# Fitting a minibinder to a replication protein A subunit

The surface our binder covers is a patchwork: a helix rich in nonpolar side chains, an aromatic loop just beyond it, and neighbouring strands and loops with polar and charged groups. It belongs to a replication protein A 14 kDa subunit-like protein from Deuterostomia. The binder has 75 residues and two helices. Every structure and binding change here is computed, not observed.

Target sequence: MAEGQANPRVNASMLPRYEGCLVNLLGKVKSVDQNGTSFVLTSTDNIDIEILLPESLEDSVEGITEVIGSVCPNPRQINCHQYVNHGDIDMDLSLYDEAVKLSHEHEKFFPIMKTNSDNQ

Starting binder: MKKKKIKKRNKKRKKNELLYDFKYFEKVAEKNMKKAIKEAKEEGNEKELEEDEKIYKKIKKAWDKLYKQFAKYLQ

In silico complex, binder last:
């Protein structure tokens, strides 16, 4: 009951459904732009998504990372609002992808609540 | 450019919040399954009840496995 509304957890293939909405994308950092203003996150369905940052990174980002952000008109890009760098943990990304897909396929059990990031 | 609003958006979250999110999703699915079971029983729809139970078990198993795997690395 403490958090009644969470951003939907997605994989990269789902992003076109969420244009302009906040999502939670988890993946593994593939590369960081030379200027630290973007990084590439390989999603749990093995599609690379560019994470656009409002400011240059001050710390390194590597390993498993969650991104909360808005999906751009180009659905291979996300405008980052928050991120969590979990690091080099040995997480079963295929199991994560399965859980996310099952949840989206069965909205009766996981109602999808879209939040328009441009509403504010 | 409105960087003051945006620079708060690079905020790092604590690692244990992911465990909370996994448990949250399990509880949401459980709540909705209980509702679906109640409705299917009231309607006498045995086929829908059986299918919903299969789907719920898959979802719960997947998220519960994720929770256990991730909790292991935090400990």
């Amino acid at each position: 009951m403490a958090e009644g509304q969470a951003n939907p957890r997605v994989n990269a293939s789902m992003l076109p459904r969420y244009e302009g909405c906040l999502v939670n994308l988890l993946g593994k950092v593939k590369s960081v732009d030379q200027n630290g203003t973007s990084f590439v996150l390989t999603s749990t369905d093995n599609i690379d998504i560019e994470i656009l940052l409002p400011e240059s990174l001050e710390d390194s980002v590597e390993g498993i990372t969650e991104v909360i952000g808005s999906v751009c008109p180009n659905p291979r890009q996300i405008n980052c609002h928050q991120y969590v760098n979990h690091g080099d943990i040995d997480m079963d990304l295929s199991l994560y992808d399965e859980a996310v897909k099952l949840s989206h396929e069965h909205e009766k059990f996981f109602p999808i609540m879209k939040t328009n990031s441009d509403n504010q | 450019m409105k960087k003051k609003k945006i620079k708060k958006r690079n905020k790092k979250r604590k690692k244990n919040e992911l465990l909370y999110d996994f448990k949250y999703f399990e509880k949401v699915a459980e709540k909705n399954m209980k509702k679906a079971i109640k409705e299917a029983k009231e309607e006498g729809n045995e086929k829908e009840l059986e299918e919903d139970e299969k789907i719920y078990k898959k979802i719960k198993k997947a998220w519960d496995k994720l929770y256990k795997q991730f909790a292991k690395y935090l400990q």

Each round edits the baseline, the best design so far. Edited residues always belong to the binder.

## Round 1: R9E and W63E

Binder R9 grazes the target's Q82 and Y83. W63 rests against the target's A99 and V100 and hydrogen-bonds to its S103. In which direction do two glutamates push binding?

Prediction: Downward, and the baseline stays. No reliable bound arrangement emerges. Putting a charge where a large ring covered nonpolar surface is probably costly, though R9E may contribute.

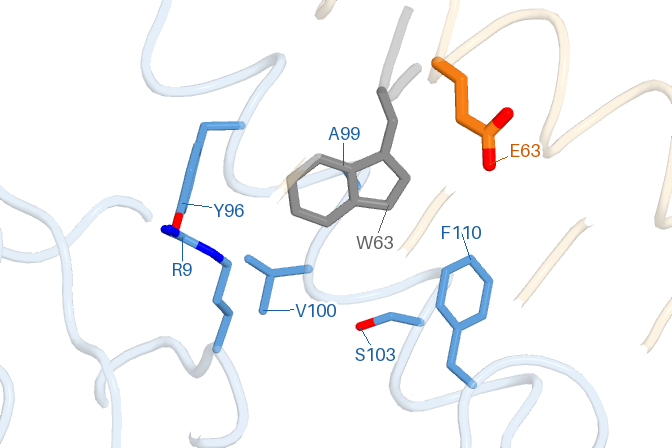
W63E near the target's A99, V100 and S103, with the old side chain gray, the new one orange and target residues blue. In every panel, a dashed line is a polar contact in that particular model; the text counts only contacts that most of the models share.

## Round 2: Y20R and K65R

Y20 makes no lasting contact, while K65 leans on the target's L95. Before we order this pair, does it hurt binding?

Prediction: No, it is essentially neutral, and we keep the baseline. R20 also stays clear, and R65 still meets the target's L95, presumably because arginine offers a similar hydrocarbon stem.

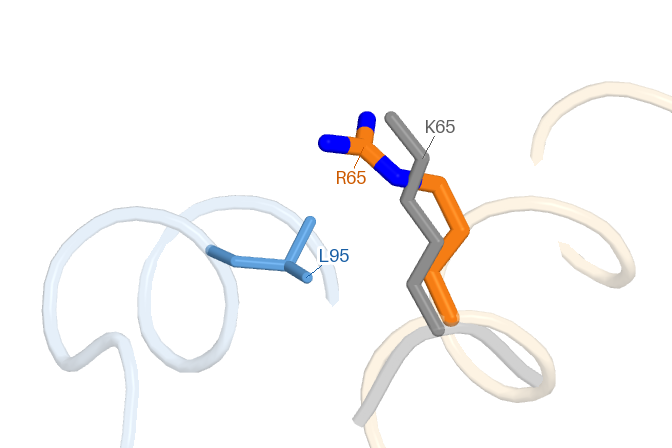
K65R beside the target's L95.

## Round 3: I6E and W63E

I6 touches the target's P54, and W63 lies on the target helix. Do these edits compromise binding relative to the baseline?

Prediction: Yes, they do. Again the complex cannot be placed with confidence. W63E is common to both setbacks, which casts suspicion on it without isolating it.

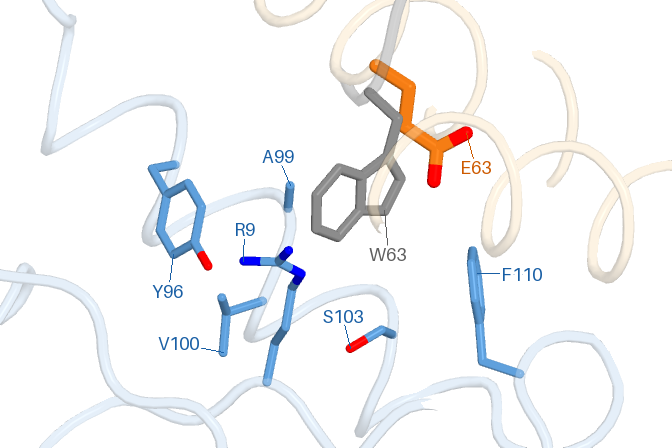
W63E among the target's Y96, A99, V100, S103 and F110.

## Round 4: K3E and K12E

Neither lysine holds on to the target. Is reversing both charges likely to harm binding?

Prediction: No, it is likely neutral, and the baseline stands. Neither glutamate finds a partner, which may explain the indifference. Elsewhere, binder K58 gains the target's L102, and W63 loses its V100.

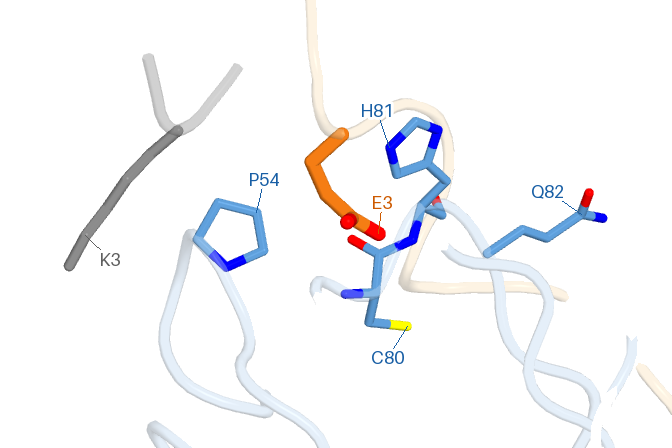
K3E with the target's P54, C80, H81 and Q82, the old binder overlaid on the new pose.

## Round 5: K11Q and I59F

K11 has no regular partner. I59, on the second helix, nestles against the target's H106, F109 and F110. Does this pair compromise recognition?

Prediction: No, recognition improves, and both edits enter the baseline. F59 reaches the target's A99, L102 and S103, while Q11 brushes its Y83 and N85. Binder D52 also gains a hydrogen bond to the target's H106. The larger ring plausibly fills space along the helix, but the edits share the credit.

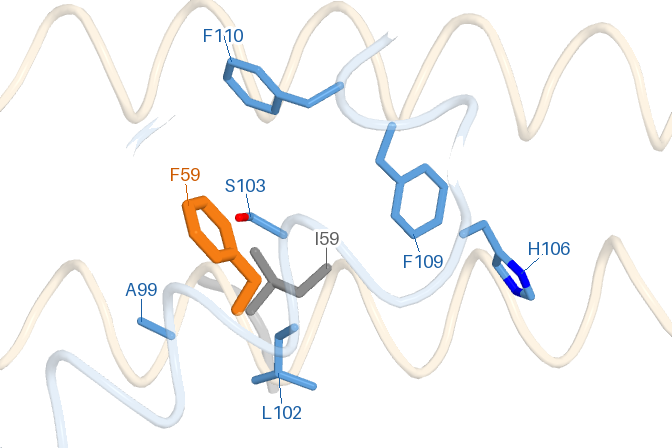
I59F among the target's A99, L102, S103, H106, F109 and F110.

## Round 6: R9Q and Q69S

Binder R9 skims the target's H81 and Q82. Q69 hydrogen-bonds to the backbone of the target's D92. Which way do these edits move binding?

Prediction: Sharply downward, with no trustworthy pose. Serine may be too short to reach that backbone, though both designs that replace binder R9 have also lost ground.

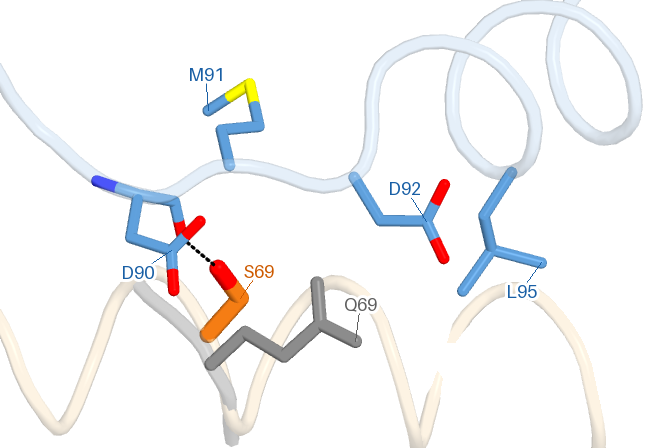
Q69S near the target's D90, M91, D92 and L95.

## Round 7: R13E and F59L

R13 lies against the target's V84, and F59 against its A99, L102 and S103. Would ordering this variant cost us binding?

Prediction: Yes, binding suffers. The binder shifts, E13 disengages, and L59 settles on the target's L102, F109 and F110. Leucine may fill the space less well, but the charge reversal could matter too.

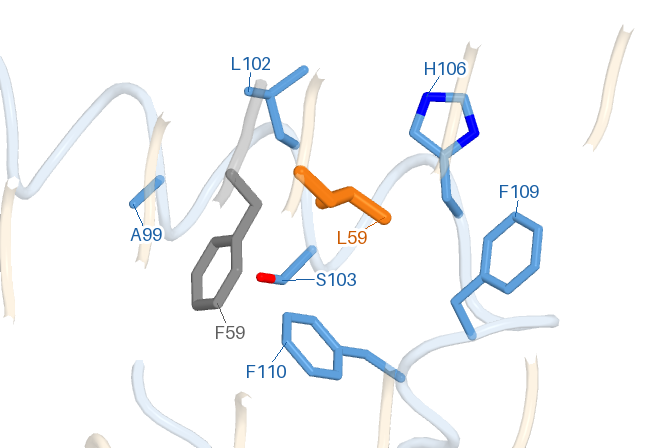
F59L with the target's A99, L102, S103, F109 and F110.

## Round 8: E51G and K58Q

E51 only just reaches the target's H106, and K58 rests on its L102. Does this pair weaken binding against the baseline?

Prediction: No, it roughly matches the baseline, which we retain. G51 loses touch and Q58 keeps only a glancing contact, so these interactions appear peripheral.

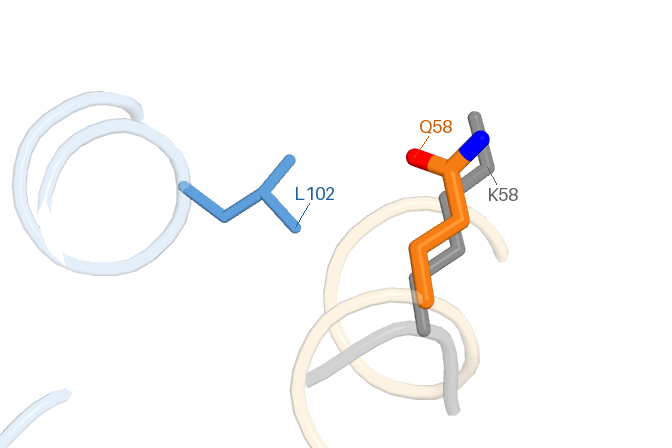
K58Q beside the target's L102.

## Round 9: K31H and F59V

K31 grazes the target's E3, and F59 sits along the target helix. Are these edits likely to be harmful?

Prediction: Yes, likely harmful. H31 has no partner, and V59 touches the target's L102 and F110. As with leucine, binder D52 loses its hydrogen bond to the target's H106, hinting that smaller side chains seat this helix differently.

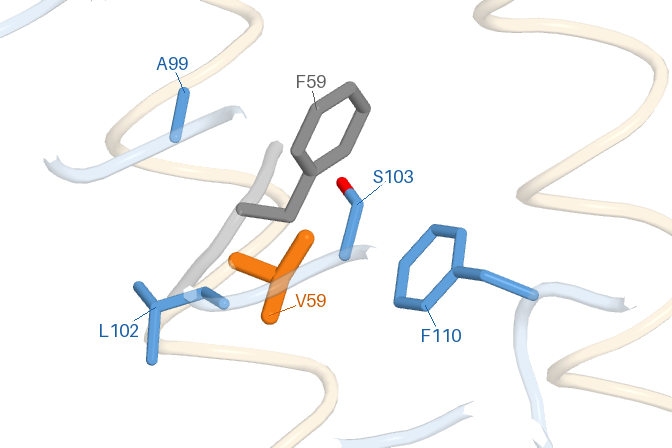
F59V near the target's A99, L102, S103 and F110.

## Round 10: K7E and F59Y

K7 makes faint contact with the target's E55, while F59 meets its A99, L102 and S103. Does recognition suffer?

Prediction: Yes, severely. E7 sits near a like charge, the target's E58, and Y59 contacts only its F110. Repulsion, a poorly accommodated hydroxyl, or both could be responsible.

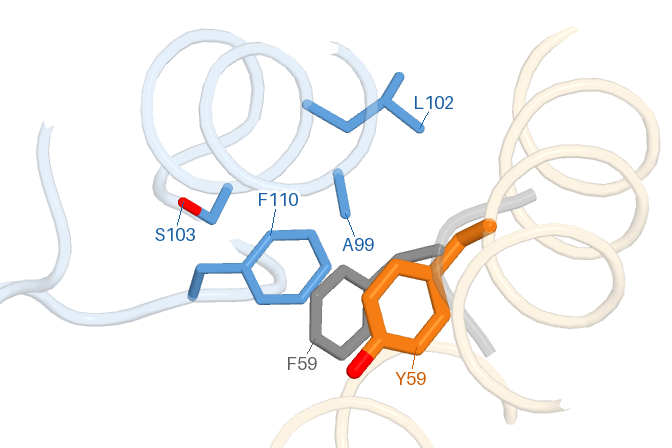
F59Y near the target's A99, L102, S103 and F110.

## Round 11: Q69N and Y73V

Q69 bonds to the backbone of the target's D92. Y73 bonds to the backbone of its H86 and leans on its I89. Where do these edits send binding?

Prediction: Downward, so neither is kept. N69 preserves the hydrogen bond, and V73 touches the target's D90. The binder moves, and its Y24, F25 and V28 lose contacts. The shorter side chains may hold it at a less favorable angle.

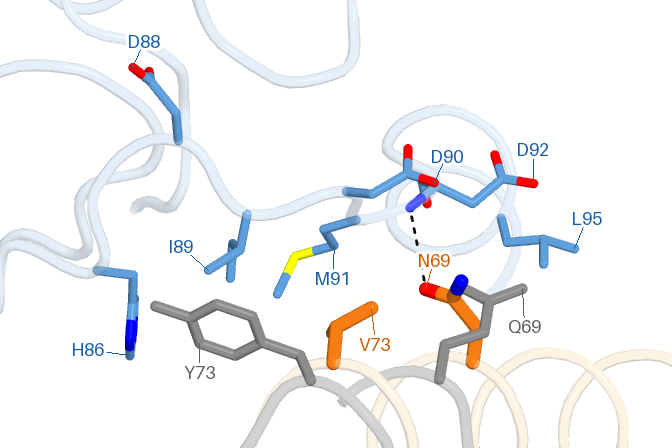
Q69N and Y73V with the target's H86, I89, D90 and D92.

## Round 12: F25E and Y73V

F25 lies against the target's R9 and F110, and Y73 engages its H86 and I89. Before this one goes on the order sheet, does it hurt binding?

Prediction: No, it helps greatly, and both edits join the baseline. E25 touches the target's A6, and V73 its I89. The binder repositions: Q11 hydrogen-bonds to the backbone of the target's Y83, K15 meets its V84, and the L18 backbone bonds to its R9.

Shedding two bulky rings may let the first helix settle against the strands. E25 forms no salt bridge, and V73 also appeared in the weaker design of round 11, so neither edit explains the gain by itself.

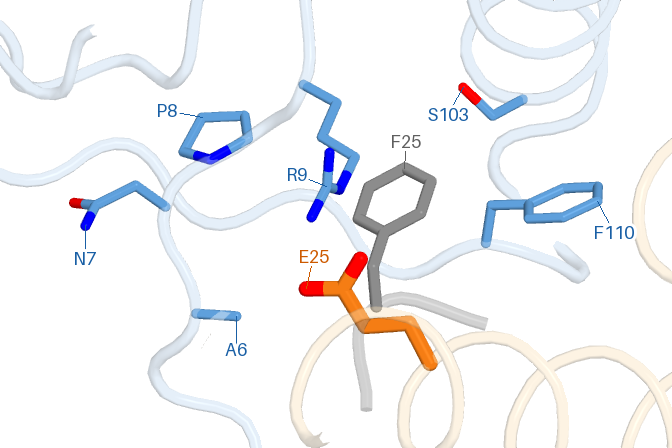
F25E near the target's A6, R9 and F110.

## Round 13: F22I and Q69E

F22 rests on the target's R9. Q69 now lies against the target's M91 and D92, still bonding to the latter's backbone. Is binding compromised relative to the new baseline?

Prediction: Yes. I22 loses contact, E69 touches the target's L95 instead, and the displaced binder gives up the hydrogen bonds from Q11. Glutamate lacks glutamine's hydrogen-donating amide, which may matter, as may the missing ring.

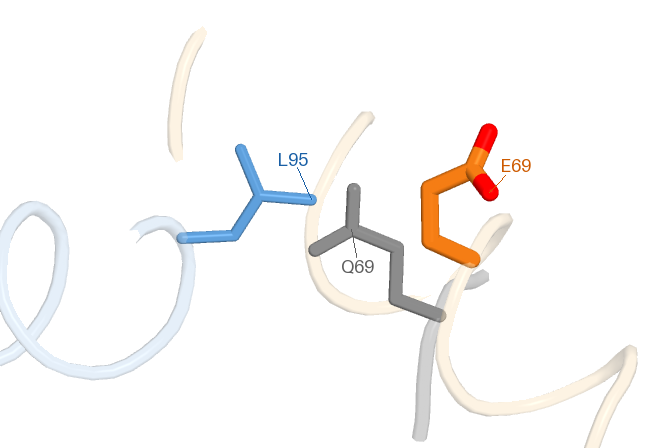
Q69E with the target's L95, the old binder overlaid on the new pose.

## Round 14: L18T and M33S

The L18 side chain covers the target's E66, I68 and V84, while M33 spans its F109 and F110. Are smaller, polar replacements likely to do harm?

Prediction: Yes, harm is likely. T18 hydrogen-bonds to the target's E66 and H86, and S33 retains only its F109. The binder slides, again losing Q11's bonds. The new polar contacts apparently cannot repay the lost nonpolar packing.

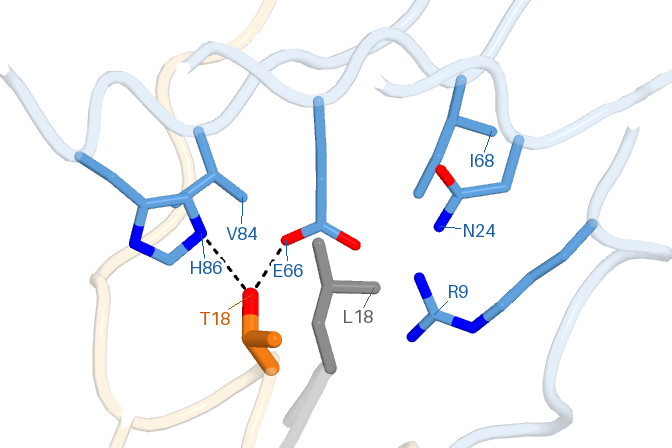
L18T among the target's E66, I68, V84 and H86.

## Round 15: E26V and Q69E

E26 has no stable contact, and Q69 engages the target's M91 and D92. Does this pair impair recognition?

Prediction: Yes, heavily. V26 stays clear of the target. E69 keeps a backbone hydrogen bond but brings its negative charge close to the target's D92, making repulsion a plausible cause.

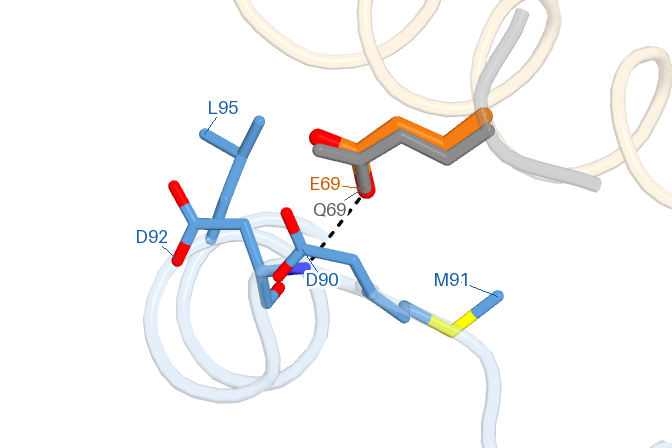
Q69E beside the target's D90, M91, D92 and L95.

## Round 16: K14N and Q69E

K14 hydrogen-bonds to the target's Q82 and lies against its V84. Q69 holds the loop at the target's D92. In which direction does binding go?

Prediction: Far downward, leaving the baseline unchanged. The binder shifts, N14 detaches, and E69 only brushes the target's L95. Weakening both helices' footholds may explain the size of the loss.

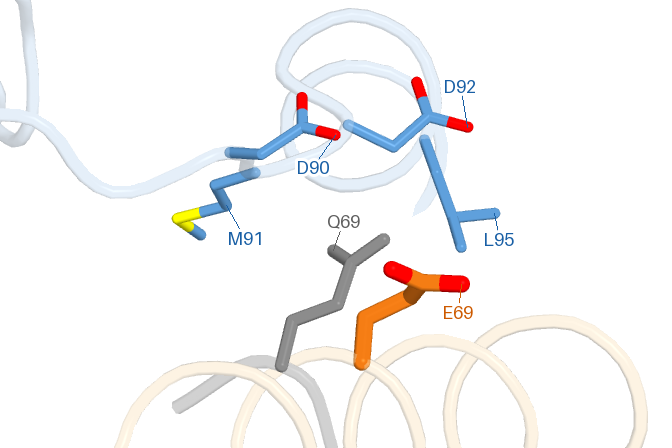
Q69E near the target's D90, M91, D92 and L95.

## What this target wants

The best design comes from round 12 and carries K11Q, F25E, I59F and Y73V. It is predicted to bind far better than the start, with a confidently modelled interface.

Final binder: MKKKKIKKRNQKRKKNELLYDFKYEEKVAEKNMKKAIKEAKEEGNEKELEEDEKIYKKFKKAWDKLYKQFAKVLQ

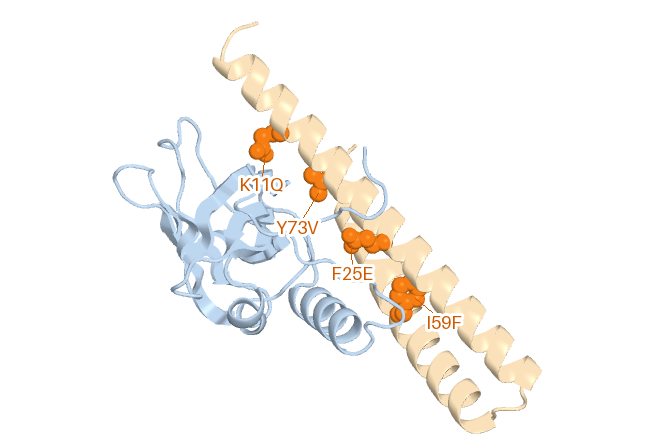
The final complex, with the target pale blue, the binder pale orange and side chains that differ from the start as orange spheres.

The predictions favor a nonpolar core. Binder M33, F59 and W63 gather around the target's F110, while L66 and F70 cover its Y96, and L18 meets its I68 and V84. At binder position 59, designs with phenylalanine outperform those with isoleucine, leucine, valine or tyrosine. Bulk is not always preferred, since the best design pairs glutamate at 25 with valine at 73.

Around that core, the predictions favor long polar side chains: binder Q11 for the backbone of the target's Y83 and N85, K14 for its Q82, and Q69 for the backbone of its D92. Binder K7 and K65 supply positive charges opposite the target's E58 and D92.

They argue against acidic residues at binder positions 7, 63 and 69, against shortening Q69, and against trading L18, F22 or M33 for smaller side chains. Because every edit came with a partner, each of these preferences remains an inference.